Our target is an AraC family ligand binding domain-containing protein from Streptomyces, or possibly one domain of it.

Target sequence: MEQALWTRARLGRCGPSLDLLTARFDKHVYSPHAHDEFTVGVCVGGSEVIDYRGGHIRTGPGSIVVLAPDEVHTGGPGNATDGYAYRALYADTTLLTEGTLGGLPHFREPLIDDPELAAAILSTHTELSACPDPLETESR

Starting minibinder: MTLREEQVERFREAIRKTEANDRISDEMRAGMLRFYRNILAVLEIPDPDPRADELRGKLGAILLRIFIKLNGPPN

Predicted complex (target, then binder):
Amino acid sequence: MEQALWTRARLGRCGPSLDLLTARFDKHVYSPHAHDEFTVGVCVGGSEVIDYRGGHIRTGPGSIVVLAPDEVHTGGPGNATDGYAYRALYADTTLLTEGTLGGLPHFREPLIDDPELAAAILSTHTELSACPDPLETESR
Amino acid sequence: MTLREEQVERFREAIRKTEANDRISDEMRAGMLRFYRNILAVLEIPDPDPRADELRGKLGAILLRIFIKLNGPPN
Repeated sequence: MEQALWTRARLGRCGPSLDLLTARFDKHVYSPHAHDEFTVGVCVGGSEVIDYRGGHIRTGPGSIVVLAPDEVHTGGPGNATDGYAYRALYADTTLLTEGTLGGLPHFREPLIDDPELAAAILSTHTELSACPDPLETESR
Repeated sequence: MTLREEQVERFREAIRKTEANDRISDEMRAGMLRFYRNILAVLEIPDPDPRADELRGKLGAILLRIFIKLNGPPN
């Protein structure tokens, strides 16, 4: 069963908003696309292959992937049988920006292997997803 | 001291270190400072709801760790 559940959370009464995705796909393949937010995703099940910056990123549970704004990427199942599941947050340029693109051409791999950080990201994602701003109906 | 207040201090320290870092280009310094200052502005706003205050702190902490993994420490 394939699902994509979007939530928007506000960081305080007058703070910025954050888009949150909880996703599970069996066979879905994203066409090449780009968007104007940083993407931070944590794999929670299966495996995903992402084409990005001319390479392939392969995820497993606990993998953290960071995709920079305005950069073309894909996504799809990493193997024929397991599908892929992840939680992602999307931070616009008022919250997270490119640090050093013009001054540091040596980006580390967008795949981060840090189980403690992955757990912290997932915990924060869950709390934000479960408790949107109490004034959500009034916020625009 | 709350988690949010701890992150405010960490971001202020990162700014000081980045301003003083003479081993990076002016463009890289400016980009790093832009990130730190944008997040610091959000963190410095307290929220009377302790849960919202804590979540803001948690978000600051994970964003800093991600930024350092991608771009290196402030120095």

The structures and all effects on binding described here are computed predictions, not measurements.

We begin on the binder's third helix. Following the substitution of N to F at position 71, the complex shows improved predicted binding. The asparagine only grazes the target, whereas the phenylalanine lies against target loop residues P105, H106 and F107. The pose shifts, and binder M28 also reaches P105. A large nonpolar ring probably suits this patch of rings. This design becomes the parent, the running best on which we build.

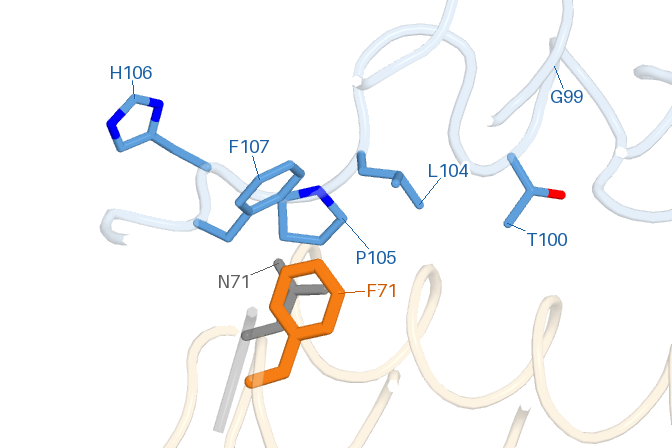
N to F at position 71 near target P105, H106 and F107, with the old side chain gray, the new one orange and target residues blue. The close-ups each come from a single predicted structure, whose polar contacts are dashed; the text goes by what most predictions agree on, which may be fewer bonds.

Were the binder to take on L to V at position 55, also in helix 3, we would expect essentially no change in binding. Valine keeps the packing against target E127 and L128, so a smaller hydrophobic group seems sufficient. We keep the parent.

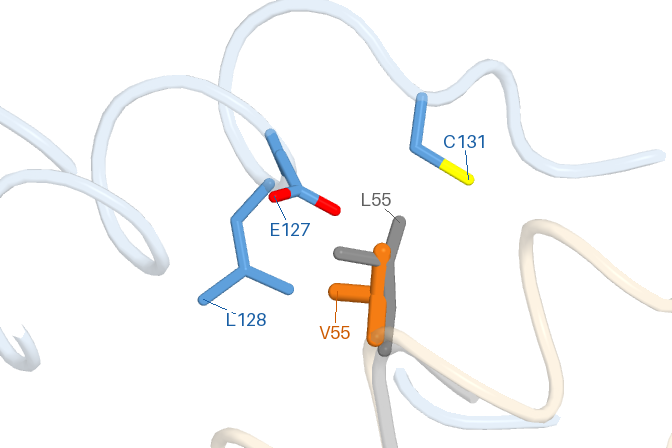
L to V at position 55, with target E127, L128 and C131.

R to K at position 65, further along that helix, appears to have little effect on predicted binding. Lysine loses the salt bridge to target D114 but still rests on L117, suggesting that the bridge is dispensable. The parent stays.

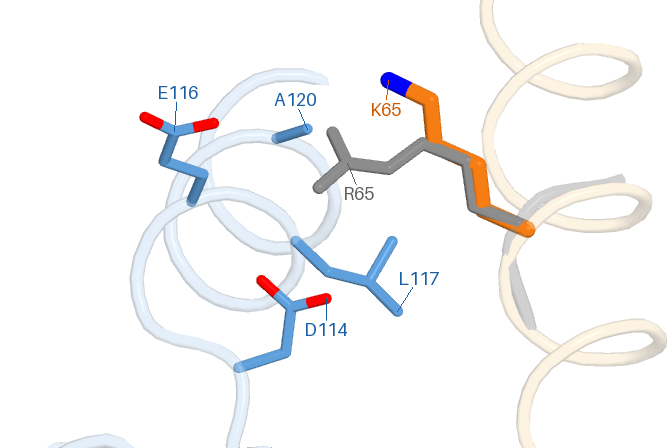
R to K at position 65, with target D114 and L117.

Following G to A at position 31, in helix 2, and K to F at position 58, in helix 3, predicted binding is greatly impaired. The complex can no longer be modelled with confidence. Phenylalanine cannot replace the lysine's salt bridge to target E127, and the glycine, though without a steady contact, may leave necessary room. We cannot separate these possibilities, and both substitutions are dropped.

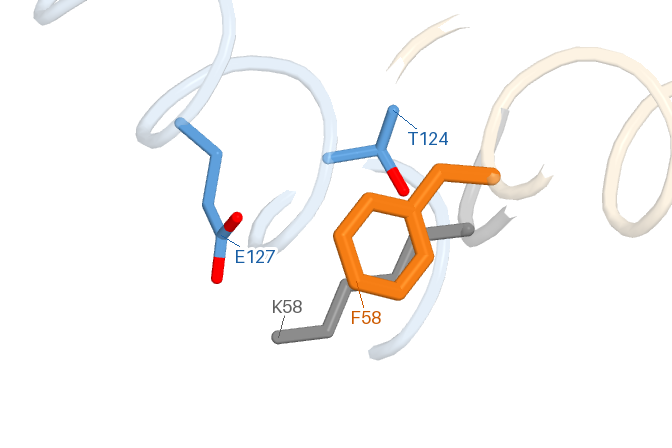
K to F at position 58, with target T124 and E127.

Were the binder to take on N to R at position 38, in helix 2, and E to Y at position 54, in helix 3, the predicted result would be better binding. Where asparagine only brushes the target, arginine hydrogen bonds to the backbone of T94 and L95 and packs against L96 and T97. The glutamate has no steady partner, but tyrosine packs against target E127 and hydrogen bonds to it, perhaps also relieving repulsion between two acids. Binder K58 gains contacts with target S123 and T124. Either substitution could be responsible, and both enter the new parent.

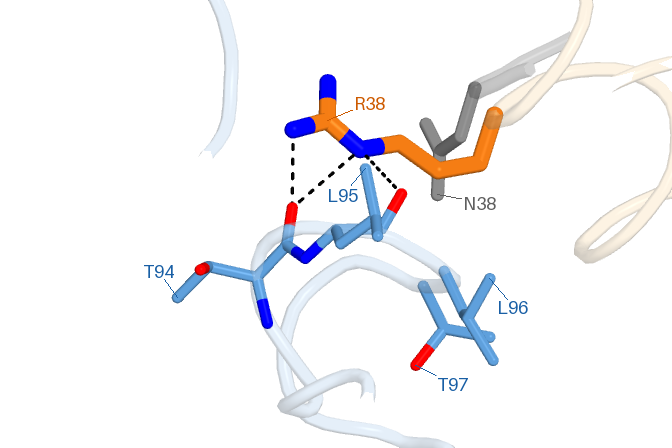
N to R at position 38, with target T94, L95, L96 and T97.

L to K at position 63, in helix 3, appears to impair predicted binding severely. The leucine hardly reaches target L96, the lysine has no steady contact, and binder I66 loses target L117. Those contacts scarcely explain so large an effect. Perhaps leucine fits a nonpolar space that supports the binder's helices. We keep it.

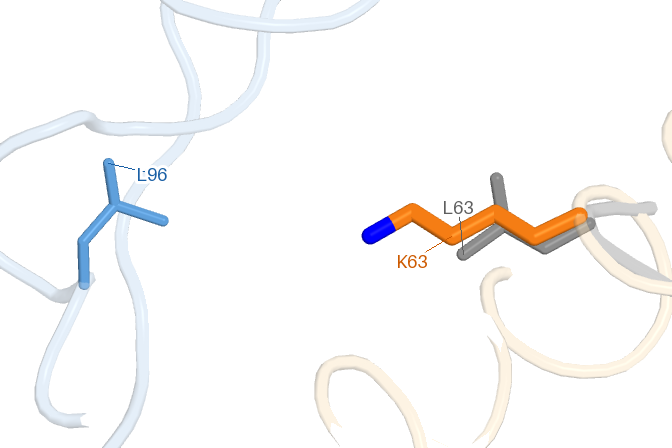
L to K at position 63, with target L96.

Following F to P at position 35, in helix 2, and L to R at position 63, the complex shows far weaker predicted binding. No reliable pose emerges. Proline removes a ring that packs against target L96 and L104 and may disrupt the helix, while arginine again puts charge at 63. Either might suffice, and we take neither.

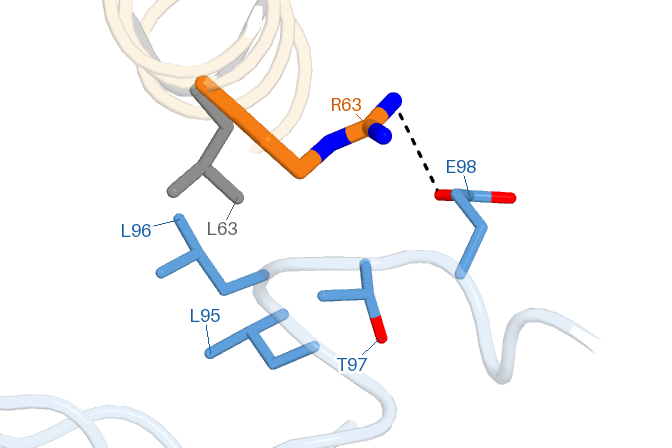
L to R at position 63, with target L95, L96, T97 and E98.

Were helix 3 to take on F to L at position 67 and L to D at position 70, we would expect a large loss of binding. Residue 67 goes from skimming target L104 to packing against F107. Aspartate at 70 keeps F107 and forms hydrogen bonds with R108, but gives up target V66. Binder I66 and F71 also lose packing, and Y54 its hydrogen bond. Charge in a hydrophobic site is a plausible cause, though this trial does not isolate it. The parent stays.

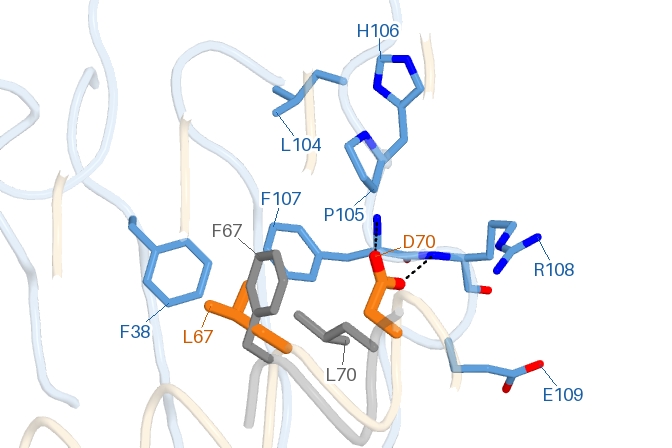
L to D at position 70 and F to L at position 67, with target L104, F107 and R108.

L to W at position 55, together with R to Q at position 65, appears to weaken predicted binding. Tryptophan touches the same target residues as leucine, E127, L128 and C131, while glutamine keeps L117 and loses the D114 salt bridge. Since lysine loses that bridge harmlessly, we might suspect the tryptophan's bulk. The pair is set aside, despite new contacts from binder I45 and D47 to target C14.

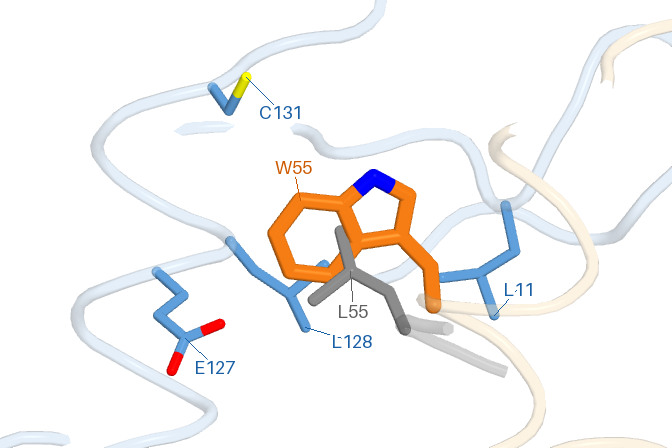
L to W at position 55, with target E127, L128 and C131.

Following R to A at position 38, the complex shows about the same predicted binding. Alanine keeps only the contact with target L96, so the arginine's hydrogen bonds look unnecessary. That points toward binder Y54 as the source of the earlier gain, without proving it. We keep the parent.

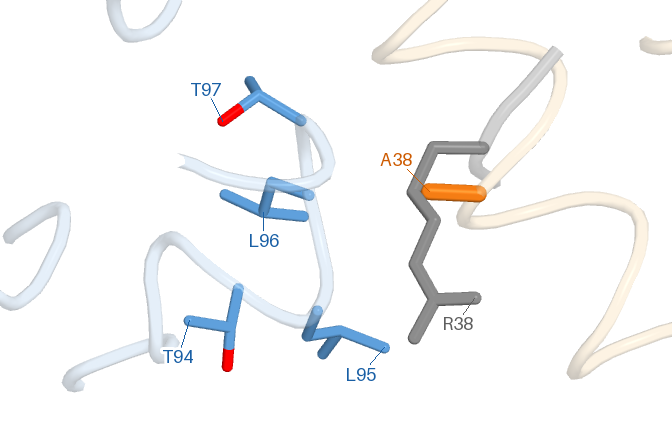
R to A at position 38, with target T94, L95, L96 and T97.

Were the binder to take on I to F at position 62, in helix 3, the predicted result would be a large loss of binding. Isoleucine sits against A120, I121 and T124 on a target helix. Phenylalanine gives up A120 and reaches L89 on a strand. This site seems to need a particular shape as well as hydrophobicity, so isoleucine stays.

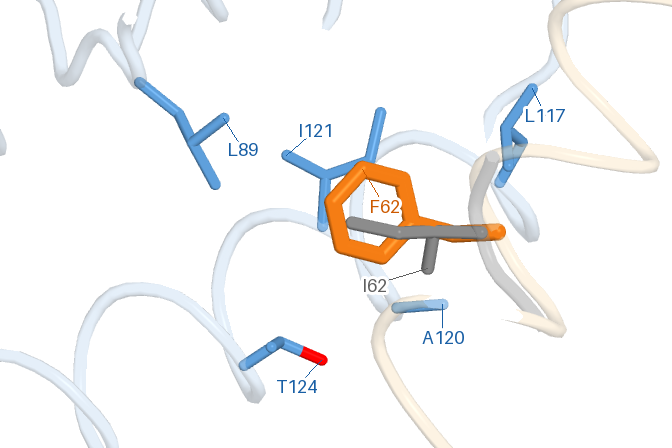
I to F at position 62, with target L89, A120, I121 and T124.

A to G at position 52, early in helix 3, appears to leave predicted binding much as it is. The alanine only brushes target L11 and G12, and glycine has no steady contact, so there is probably little to lose. The parent is retained.

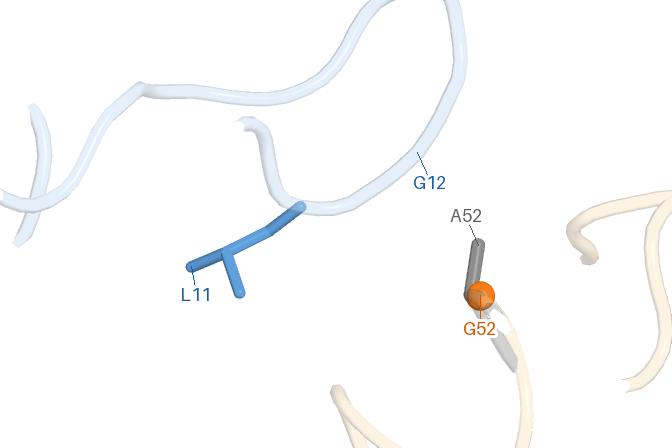
A to G at position 52, with target L11 and G12.

Following R to K at position 56 and R to L at position 65, both in helix 3, predicted binding is essentially unchanged. The hydrogen bond to the backbone of target L11 and the salt bridge to D114 disappear, as does binder Y54's hydrogen bond. Packing against target L11 and L117 survives, and may be what these positions mainly supply. We stay with the parent.

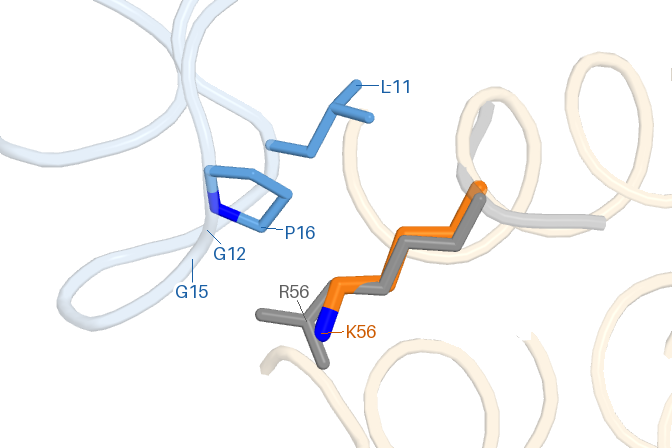
R to K at position 56, with target L11, G12, G15 and P16.

Were the binder to take on R to F at position 38 and L to F at position 63, we would expect weaker binding. The ring at 38 loses the arginine's hydrogen bonds and packs against target T93 and L96. The ring at 63 meets the target's own F38, as does binder F35. The added bulk may disturb the fit, but we cannot say which ring is responsible. Neither is kept.

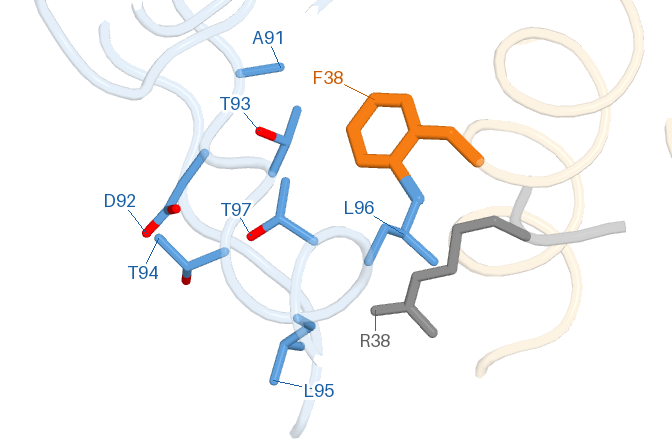
R to F at position 38, with target T93, T94, L95 and L96.

R to Q at position 38 appears to make little difference to predicted binding. Glutamine still packs against target L96 and T97, and trades the backbone hydrogen bonds for one to T97. As with alanine, the charge seems optional. The parent stands.

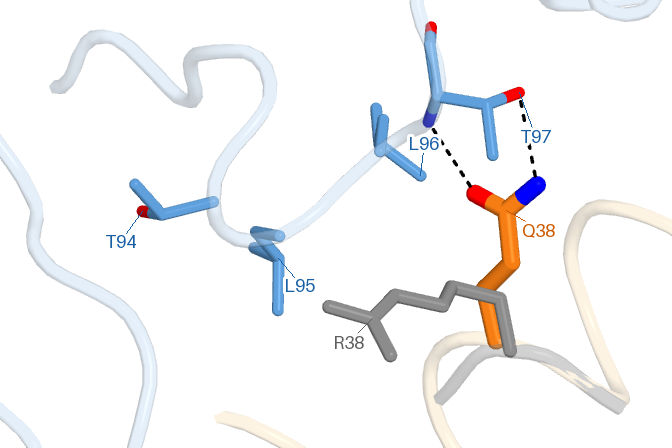
R to Q at position 38, with target T94, L95, L96 and T97.

Following I to F at position 39, in helix 2, the complex shows no real change in predicted binding. The contact moves from target L96 to L95, apparently an even exchange of one hydrophobic partner for another. We keep the isoleucine.

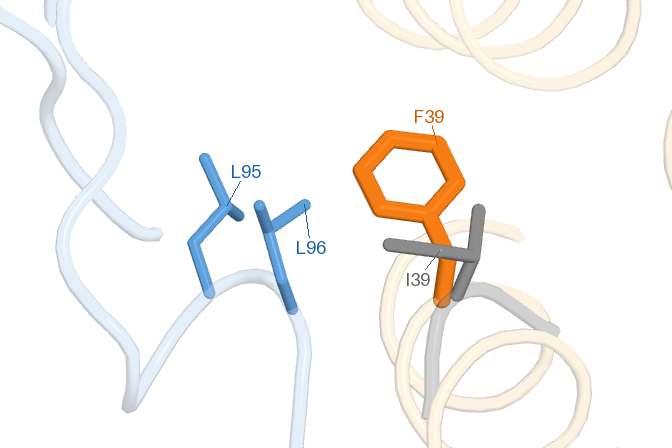
I to F at position 39, with target L95 and L96.

Were the binder to take on L to S at position 63 and F to L at position 71, the predicted result would be poorer binding. Serine has no steady target contact, and leucine at 71 holds target P105 and F107 but loses H106. Both substitutions shrink the nonpolar surface, and either could account for the loss. We drop them.

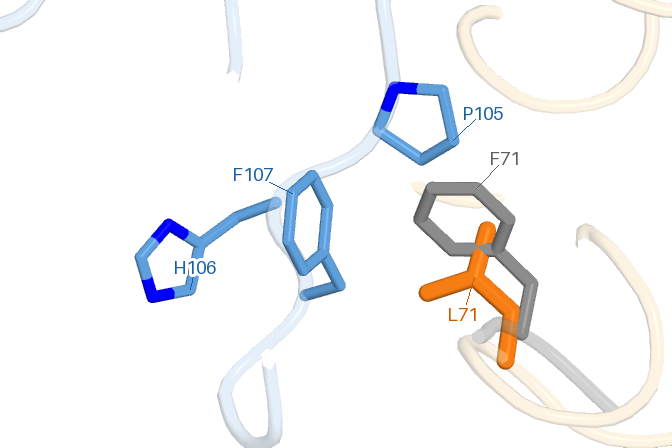
F to L at position 71, with target P105, H106 and F107.

R to V at position 56 appears to have almost no effect on predicted binding. Valine still packs against target L11, without the backbone hydrogen bond, and binder Y54 again loses its hydrogen bond to target E127. Neither bond seems essential. The parent remains.

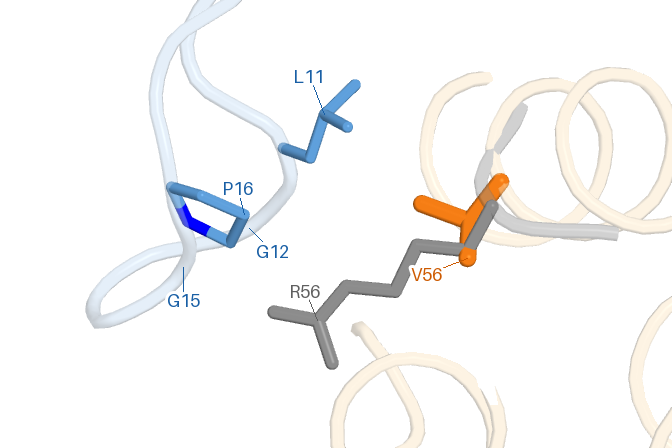
R to V at position 56, with target L11, G12, G15 and P16.

Following G to A at position 31 and I to E at position 62, predicted binding is severely impaired. Alanine loses the glycine's faint touch on target G103, L104 and P105. Glutamate hydrogen bonds to target T124 but lies against nonpolar L117, A120 and I121, and binder K58 rearranges its contacts. Burying a charge there is probably costly, although the alanine may contribute. Neither substitution is kept.

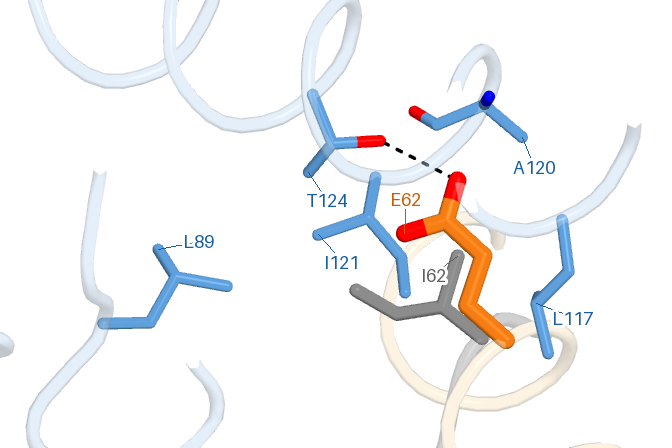
I to E at position 62, with target L117, A120, I121 and T124.

So our best design carries N to R at position 38, E to Y at position 54 and N to F at position 71. It is predicted to bind far better than the start, with a confidently modelled interface.

Final sequence: MTLREEQVERFREAIRKTEANDRISDEMRAGMLRFYRRILAVLEIPDPDPRADYLRGKLGAILLRIFIKLFGPPN

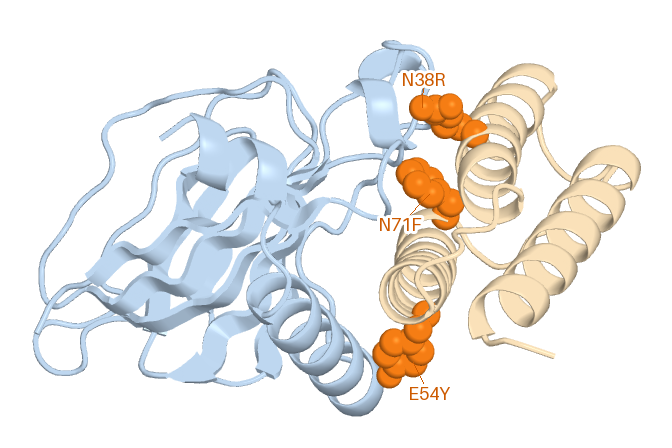
The whole final complex, with the target pale blue, the binder pale orange and side chains that differ from the start as orange spheres.

What does this target want? The predictions favor a largely hydrophobic face on binder helix 3: isoleucine at 62 against target A120, I121 and T124, and an aromatic ring at 71 against P105, H106 and F107. Binder L59 and I66 extend that face, though neither is varied here, and leucine at 63 is favored despite its slight contact. With less certainty, they favor leucine at 70, leucine or valine at 55, Y54 and K58 beside target E127, and G31 and F35 in helix 2.

Binder positions 38, 39, 52, 56 and 65 accept some variation, and several hydrogen bonds and the salt bridge from 65 look optional. The predictions argue most clearly against an aromatic ring at 62 and lysine at 63. From paired substitutions, they also caution against acids at 62 or 70, tryptophan at 55 and proline at 35.